Client: My target is a DUF3887 domain-containing protein from Sphingobacteriaceae: MKNFPRNAFKTFVLVLFTCILGNTASAQTAPAKAPASVVGVTSIIDKFFKSYENDGTSKAVIEIFKTNPLVDPSSLTKLIAKIDTTRGYIGPYVGKELLVQRKATNSLVLYSYLAKHQNQPIRFTFMFYKAKNDWAIYRLYFDDQIDNELEESAKVTGKP

My starting nanobody, numbered sequentially along the chain, is: EVQLVESGGGLVQAGGSLRLSCAASGFTSRGITTTWYRQAPGKEREWVAAILASGDTLYADSVKGRFTISRDNSKNTVYLQMNSLKPEDTAVYYCNVIAYDRYGELTEYWGQGTQVTVSS

Modelled complex:
């Protein structure tokens, strides 16, 4: 019998708490203007989660990847399969909360969300690329490593 | 315990047809995504087709229009209807699901495979 080690396949996920800090100067009470390059991204993510809740995993995933014709069918199928299997275990989706927002430039951005389910949360990570004027999904993955990262974070801080 | 058993392979002339079955046991209910792969001698395993939990189907370009994947939930079985077979389709065909094991770990499960041989 041969089990693939799940630890060997788990991506090391660096949880970087990059806040939207540039919007909180004492004179800035209004929400900071999002750069034009990121406004459409949160709309796309909101649409994904609405479809995830109302239409199911496969429709949500297939729709968001319509703008990326280079997506390998095997990887897409495997992602859908993993999410659907997980949903059967952790219960129905009930909402999302933003964990991390990062950008390399105005053309490459990453958003991670805590996707709340009745019995257990999971994390979805979206990476979008804008070659010209439109955002396309570049990476989408999910994982259950948030609790391990919180535990590790507690160890390195010791006592504040 | 999740188990998958493929059947329906055999020897067939080019242009012929075969229907493969993937019978599943040991996991709860409802369609989960089931994927067919194949592996020819000396080659890496190749993704062939999938039927998603939703019922949507996806196919590799090399088999599109010739192969049809389907599911019968009452029999907990997924089928791969292979038409217009070519010598290039010769391979061991495997079905695959992703399910939780008894320790709560998300695990890929494979059947033992069924041989398909297409003679010219």
């Amino acid at each position: 019998m041969k089990n693939f080690p799940r630890n060997a396949f788990k991506t090391f996920v660096l949880v970087l708490f990059t806040c939207i800090l540039g919007n909180t100067a004492s004179a800035q009470t209004a929400p900071a203007k999002a750069p034009a390059s990121v406004v459409g991204v949160t709309s796309i993510i909101d649409k994904f989660f609405k479809s995830y809740e109302n239409d199911g995993t496969s429709k949500a995933v297939i729709e968001i990847f319509k703008t990326n014709p280079l997506v390998d069918p095997s990887s897409l199928t495997k992602l859908i399969a993993k999410i659907d299997t997980t949903r059967g275990y952790i219960g129905p989706y009930v909402g999302k909360e933003l964990l991390v927002q990062r950008k390399a430039t105005n053309s490459l951005v990453l958003y991670s969300y805590l996707a709340k389910h009745q019995n257990q949360p999971i994390r979805f990570t979206f990476m979008f690329y804008k070659a010209k004027n439109d955002w396309a999904i570049y990476r989408l993955y999910f994982d259950d490593q948030i609790d391990n990262e919180l535990e590790e974070s507690a160890k390195v801080t010791g006592k504040p | 315990e999740v188990q998958l058993v493929e059947s329906g392979g055999g020897l067939v002339q080019a242009g012929g047809s075969l229907r493969l079955s993937c019978a599943a046991s040991g996991f709860t209910s409802r369609g989960i995504t089931t994927t067919w792969y194949r592996q020819a001698p000396g080659k890496e395993r190749e993704w062939v087709a999938a039927i998603l939990a939703s019922g949507d189907t996806l196919y590799a370009d090399s088999v599109k229009g010739r192969f049809t994947i389907s599911r019968d939930n009452s029999k907990n079985t997924v089928y791969l209807q292979m038409n217009s077979l070519k010598p290039e389709d010769t391979a061991v065909y495997y079905c695959n699901v992703i399910a939780y094991d008894r320790y709560g770990e998300l695990t890929e499960y494979w059947g033992q495979g069924t041989q398909v041989t297409v003679s010219s």

How does it sit?

Consultant: All structures and binding outcomes here are computed, not measured. The nanobody lies against a helical surface. In CDR1, T33 meets target A81, while framework W47 rests on target P73 and S74. CDR2 covers target S58, T77, I80 and D84. In CDR3, I98, Y100 and L106 together cover target K82, T85, T86 and Y89, and E108 forms a salt bridge with target K78.

Client: What does D56H/E108W do?

Consultant: Predicted binding is far weaker, and the candidate has no reliable pose. D56 in CDR2 only grazes target S58, so the likelier culprit is bulky tryptophan replacing the charged partner of target K78.

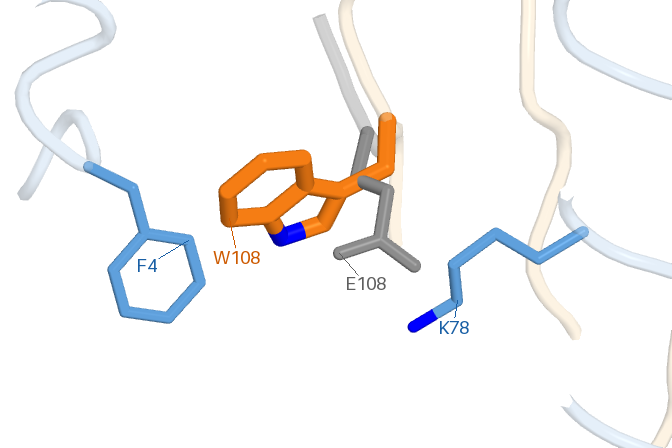
E108W overlaid on the earlier pose near target F4 and K78, with the old side chain gray, the new orange and target residues blue. Here and below, any dashes link polar atoms that lie close in one sampled model; the description keeps to bonds found in a majority of the models.

Client: And S54T/L106P?

Consultant: That is predicted to destabilize the complex. Threonine keeps serine's hydrogen bond to target S58, but proline loses leucine's packing on target K82 and T85. The binder shifts and I98 loses contacts too, perhaps because proline constrains CDR3.

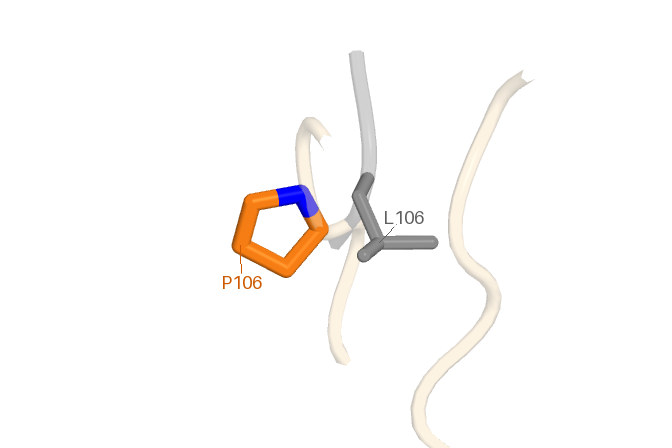
L106P, with the old binder overlaid on the new pose.

Client: What about Y100H/E108D?

Consultant: Predicted binding is essentially unchanged. Histidine still meets target T85 and Y89 but loses T86, and the shorter aspartate no longer pairs with target K78. Neither lost contact appears essential.

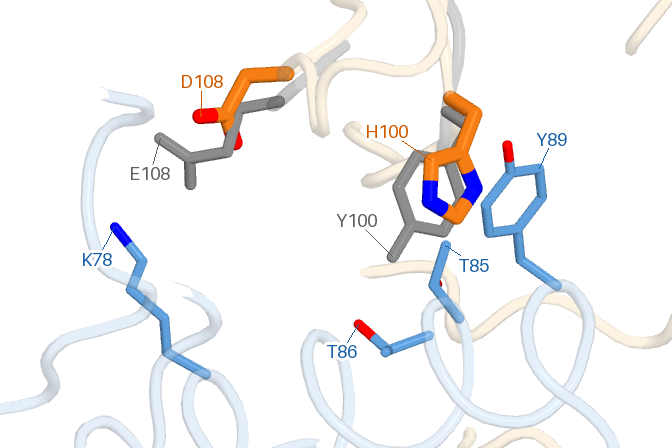
Y100H/E108D with target K78, T85, T86 and Y89.

Client: How does I98H/E105M fare?

Consultant: It is predicted to be strongly deleterious. H98 retains the packing on target K82 and backbone hydrogen bond to T85, and adds K78. Methionine reaches target R6, where glutamate has no steady partner. These contacts don't explain the drop.

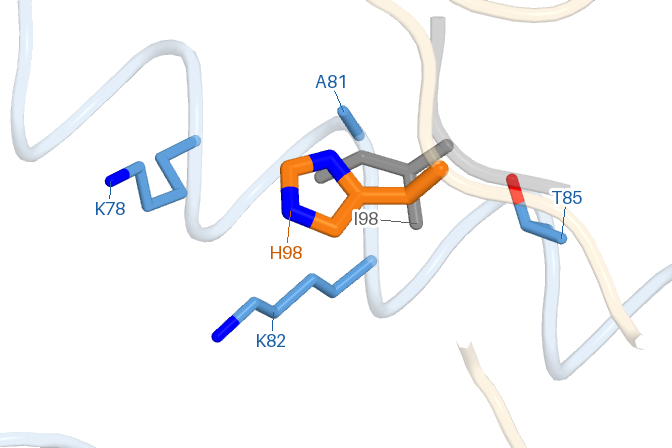
I98H with target K78, A81, K82 and T85.

Client: And A99G/E108R?

Consultant: Predicted binding is sharply reduced, with no dependable pose. Arginine may repel target K78, glutamate's partner. A99 only brushes target T85, though glycine could loosen the loop.

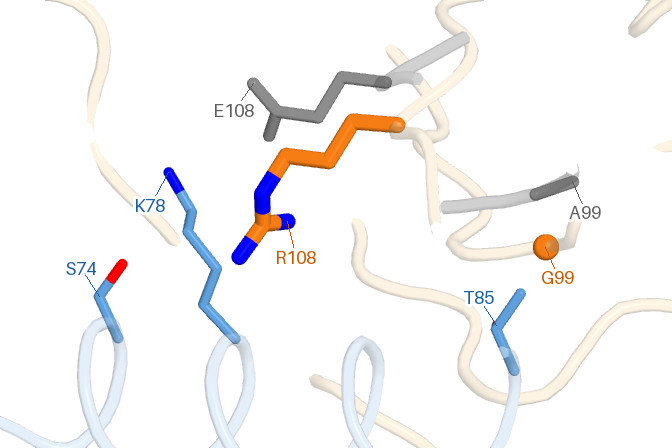
A99G/E108R overlaid on the earlier pose, with target S74, K78 and T85.

Client: What happens with D56S/L106M?

Consultant: It is predicted to be neutral. Serine, like aspartate, skims target S58. Methionine trades target K82 and T85 for K78 as the binder shifts, so a flexible hydrophobic residue seems tolerable here.

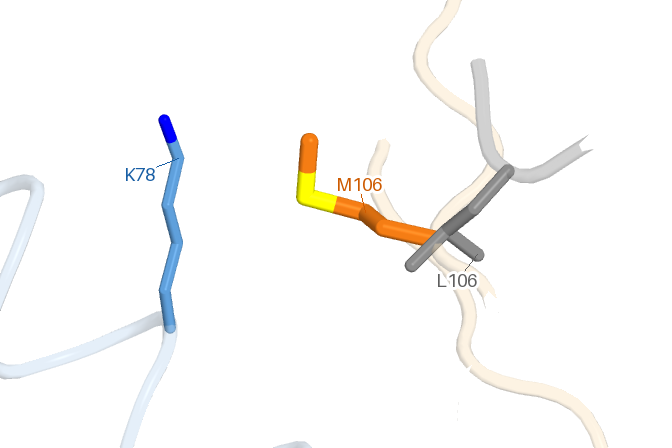
L106M near target K78, with the old binder overlaid on the new pose.

Client: And S54Q/I98R?

Consultant: This candidate is predicted to destabilize the complex severely, and its placement is uncertain. Arginine would put positive charge where isoleucine lies against target K82, and glutamine may be too long to keep serine's hydrogen bond to target S58.

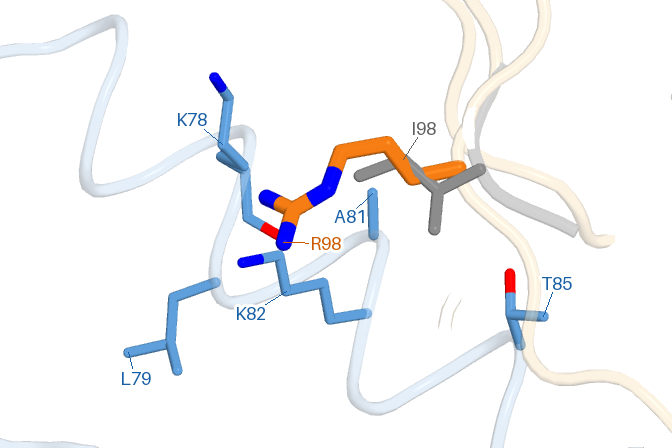
I98R overlaid on the earlier pose, with target K78, L79, A81, K82 and T85.

Client: What about D56I/Y100N?

Consultant: Predicted binding stays about level. Isoleucine gains packing on target I62, while asparagine gives up most of tyrosine's contact with target T85, T86 and Y89. Gain and loss may cancel.

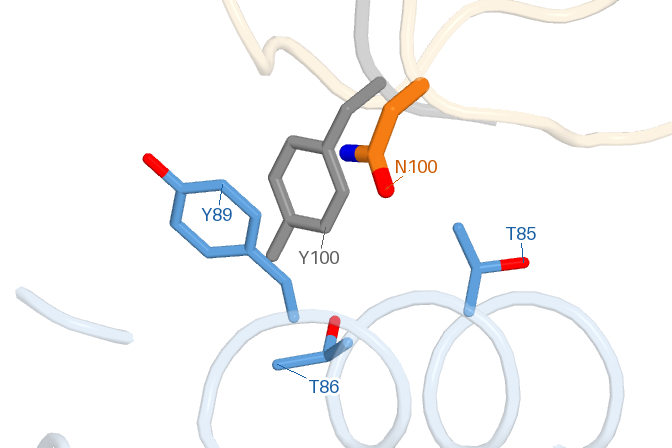
Y100N with target T85, T86 and Y89.

Client: And A53L/Y100S?

Consultant: Predicted binding is much weaker. Leucine loses alanine's contact with target D84, and serine, lacking the ring, only grazes target T85. The binder shifts, costing T33 and I98 contacts. Either edit could be responsible.

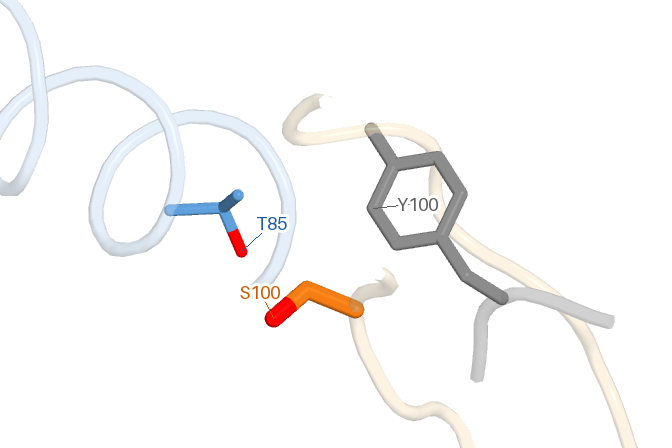
Y100S near target T85, with the old binder overlaid on the new pose.

Client: How about L52R/E105P?

Consultant: The pair is predicted to be highly deleterious, and no trustworthy pose emerges. L52 lies against target S58 and hydrophobic I80, probably a poor site for a charge. E105 has no steady partner, but proline might distort CDR3.

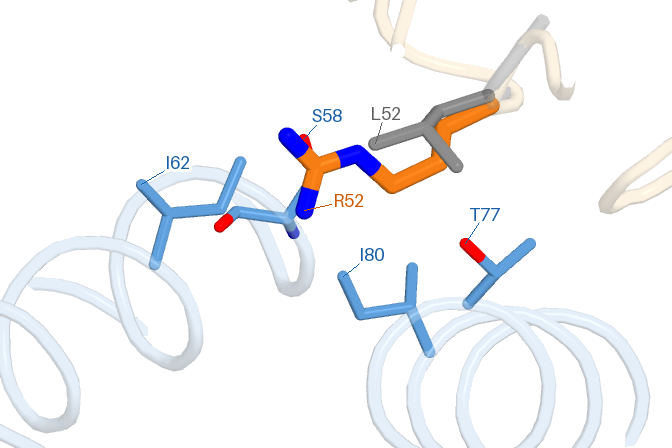
L52R overlaid on the earlier pose, with target S58, I62, T77 and I80.

Client: What does T33S/Y100F do?

Consultant: Predicted binding is stronger, and this replaces the start as the working design. Serine keeps target A81 and adds a hydrogen bond to T85. Phenylalanine gives up the hydrogen bond to target T86, but keeps the ring's packing and adds target F9. The pose shifts: L52 gains target A81 and D84, and the A53 backbone bonds to D84, while I98 loses its backbone bond. Neither edit can be credited alone.

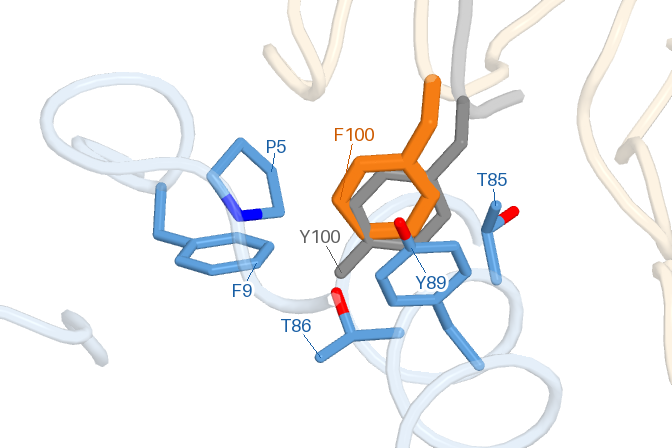
Y100F with target P5, F9, T85, T86 and Y89.

Client: And I32Y/D101G?

Consultant: It is predicted to stabilize the complex, so both edits join the working design. Direct contacts don't explain why: binder position 32 still just brushes target T85, and 101 still has no steady partner. Binder D56 no longer sits close to target D84, which may ease repulsion.

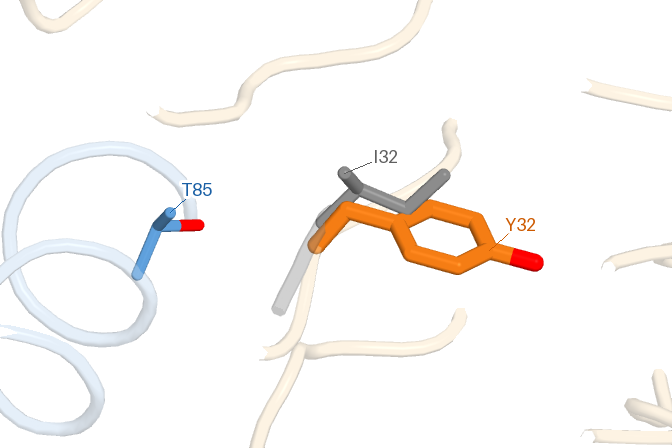
I32Y with target T85.

Client: What about D56S/L58Y?

Consultant: Predicted binding falls far below the working design's, with no reliable pose. Binder L58 in CDR2 nestles against target S58 and I80, where tyrosine may not fit. D56S appears in an earlier neutral pair, which points toward L58Y.

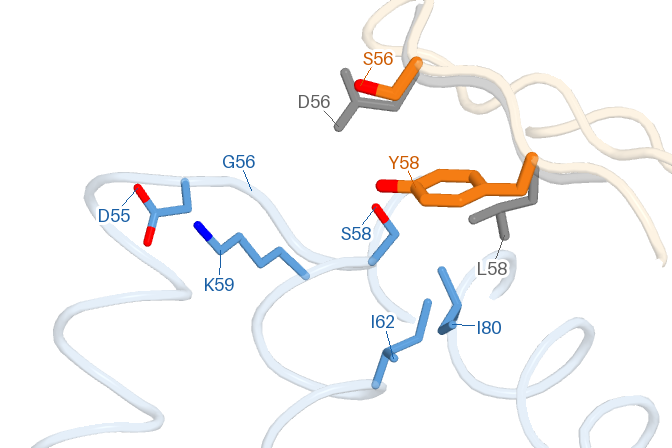
D56S/L58Y overlaid on the earlier pose, with target D55, G56, S58, K59, I62 and I80.

Client: And S33N/S54T?

Consultant: Predicted binding is greatly reduced. Asparagine bonds to target D84 instead of T85, and threonine leaves D84 for target S58. The binder shifts, and L52 and A53 lose their hold on D84, suggesting that this network needs small side chains.

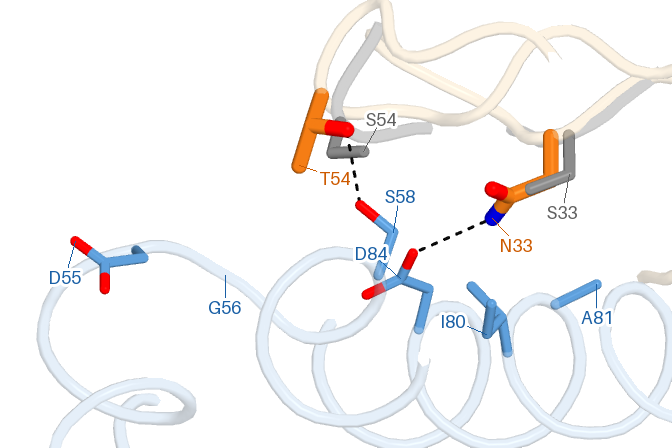
S33N/S54T with target D55, G56, S58, I80, A81 and D84, the old binder overlaid on the new pose.

Client: How does S33G/N96D fare?

Consultant: It is predicted to be deleterious. Glycine loses serine's packing on target A81 and hydrogen bond to T85. In CDR3, D96 forms a new salt bridge with target K78, apparently too little to compensate.

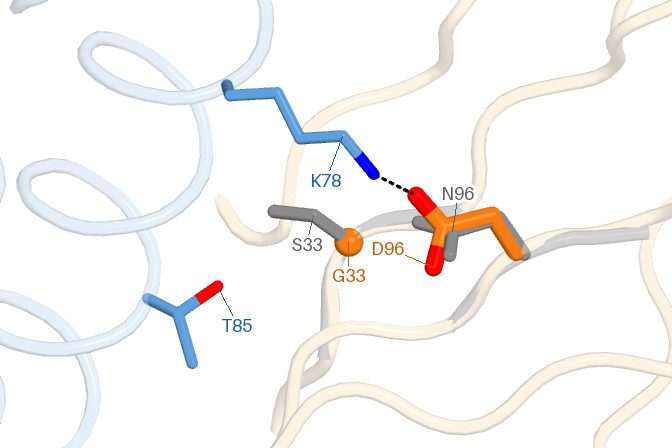
S33G/N96D with target K78 and T85, the old binder overlaid on the new pose.

Client: And S33A/G104L?

Consultant: Predicted binding is weaker. Alanine keeps target A81 but lacks the hydroxyl that bonds to T85. Leucine packs against target Y89, which glycine only skims, yet I98 loses target T85 and binder D56 again nears target D84. The missing hydroxyl plausibly contributes.

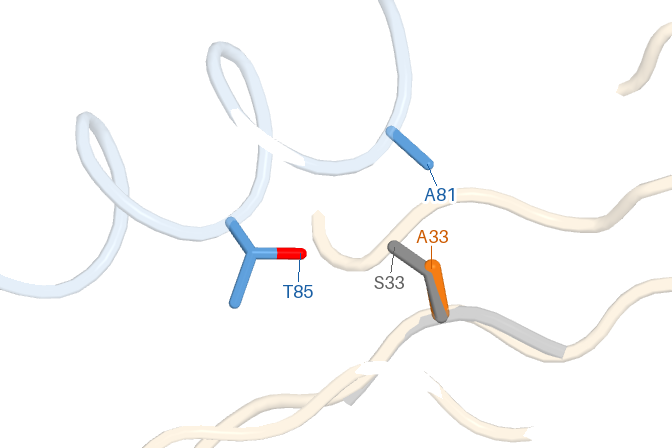
S33A with target A81 and T85, the old binder overlaid on the new pose.

Client: Which design comes out best?

Consultant: The one carrying I32Y/T33S/Y100F/D101G, with a confidently modelled interface and far stronger predicted binding than the start: EVQLVESGGGLVQAGGSLRLSCAASGFTSRGYSTTWYRQAPGKEREWVAAILASGDTLYADSVKGRFTISRDNSKNTVYLQMNSLKPEDTAVYYCNVIAFGRYGELTEYWGQGTQVTVSS

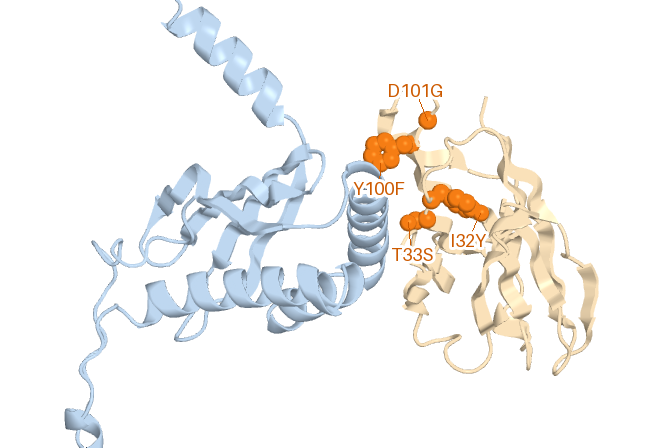
The whole final complex, target pale blue and binder pale orange, with side chains that differ from the start as orange spheres.

Client: So what does this target want from a binder?

Consultant: The predictions favor small polar residues beside hydrophobic packing, though paired edits make each assignment an inference. Serines at binder 33 and 54 supply hydrogen bonds to target T85 and D84, respectively. Binder L52 and L58 cover target I80, I98 and L106 lie on target K82 and T85, and F100 spans target T85, T86 and Y89. Binder E108 pairs with target K78, although aspartate seems tolerated, as do histidine or asparagine at 100 and methionine at 106.

On the binder, the predictions argue against arginine at 52, 98 or 108, histidine at 98, extra bulk at 53, 54, 58 or 108, proline at 106, and giving up serine at 33.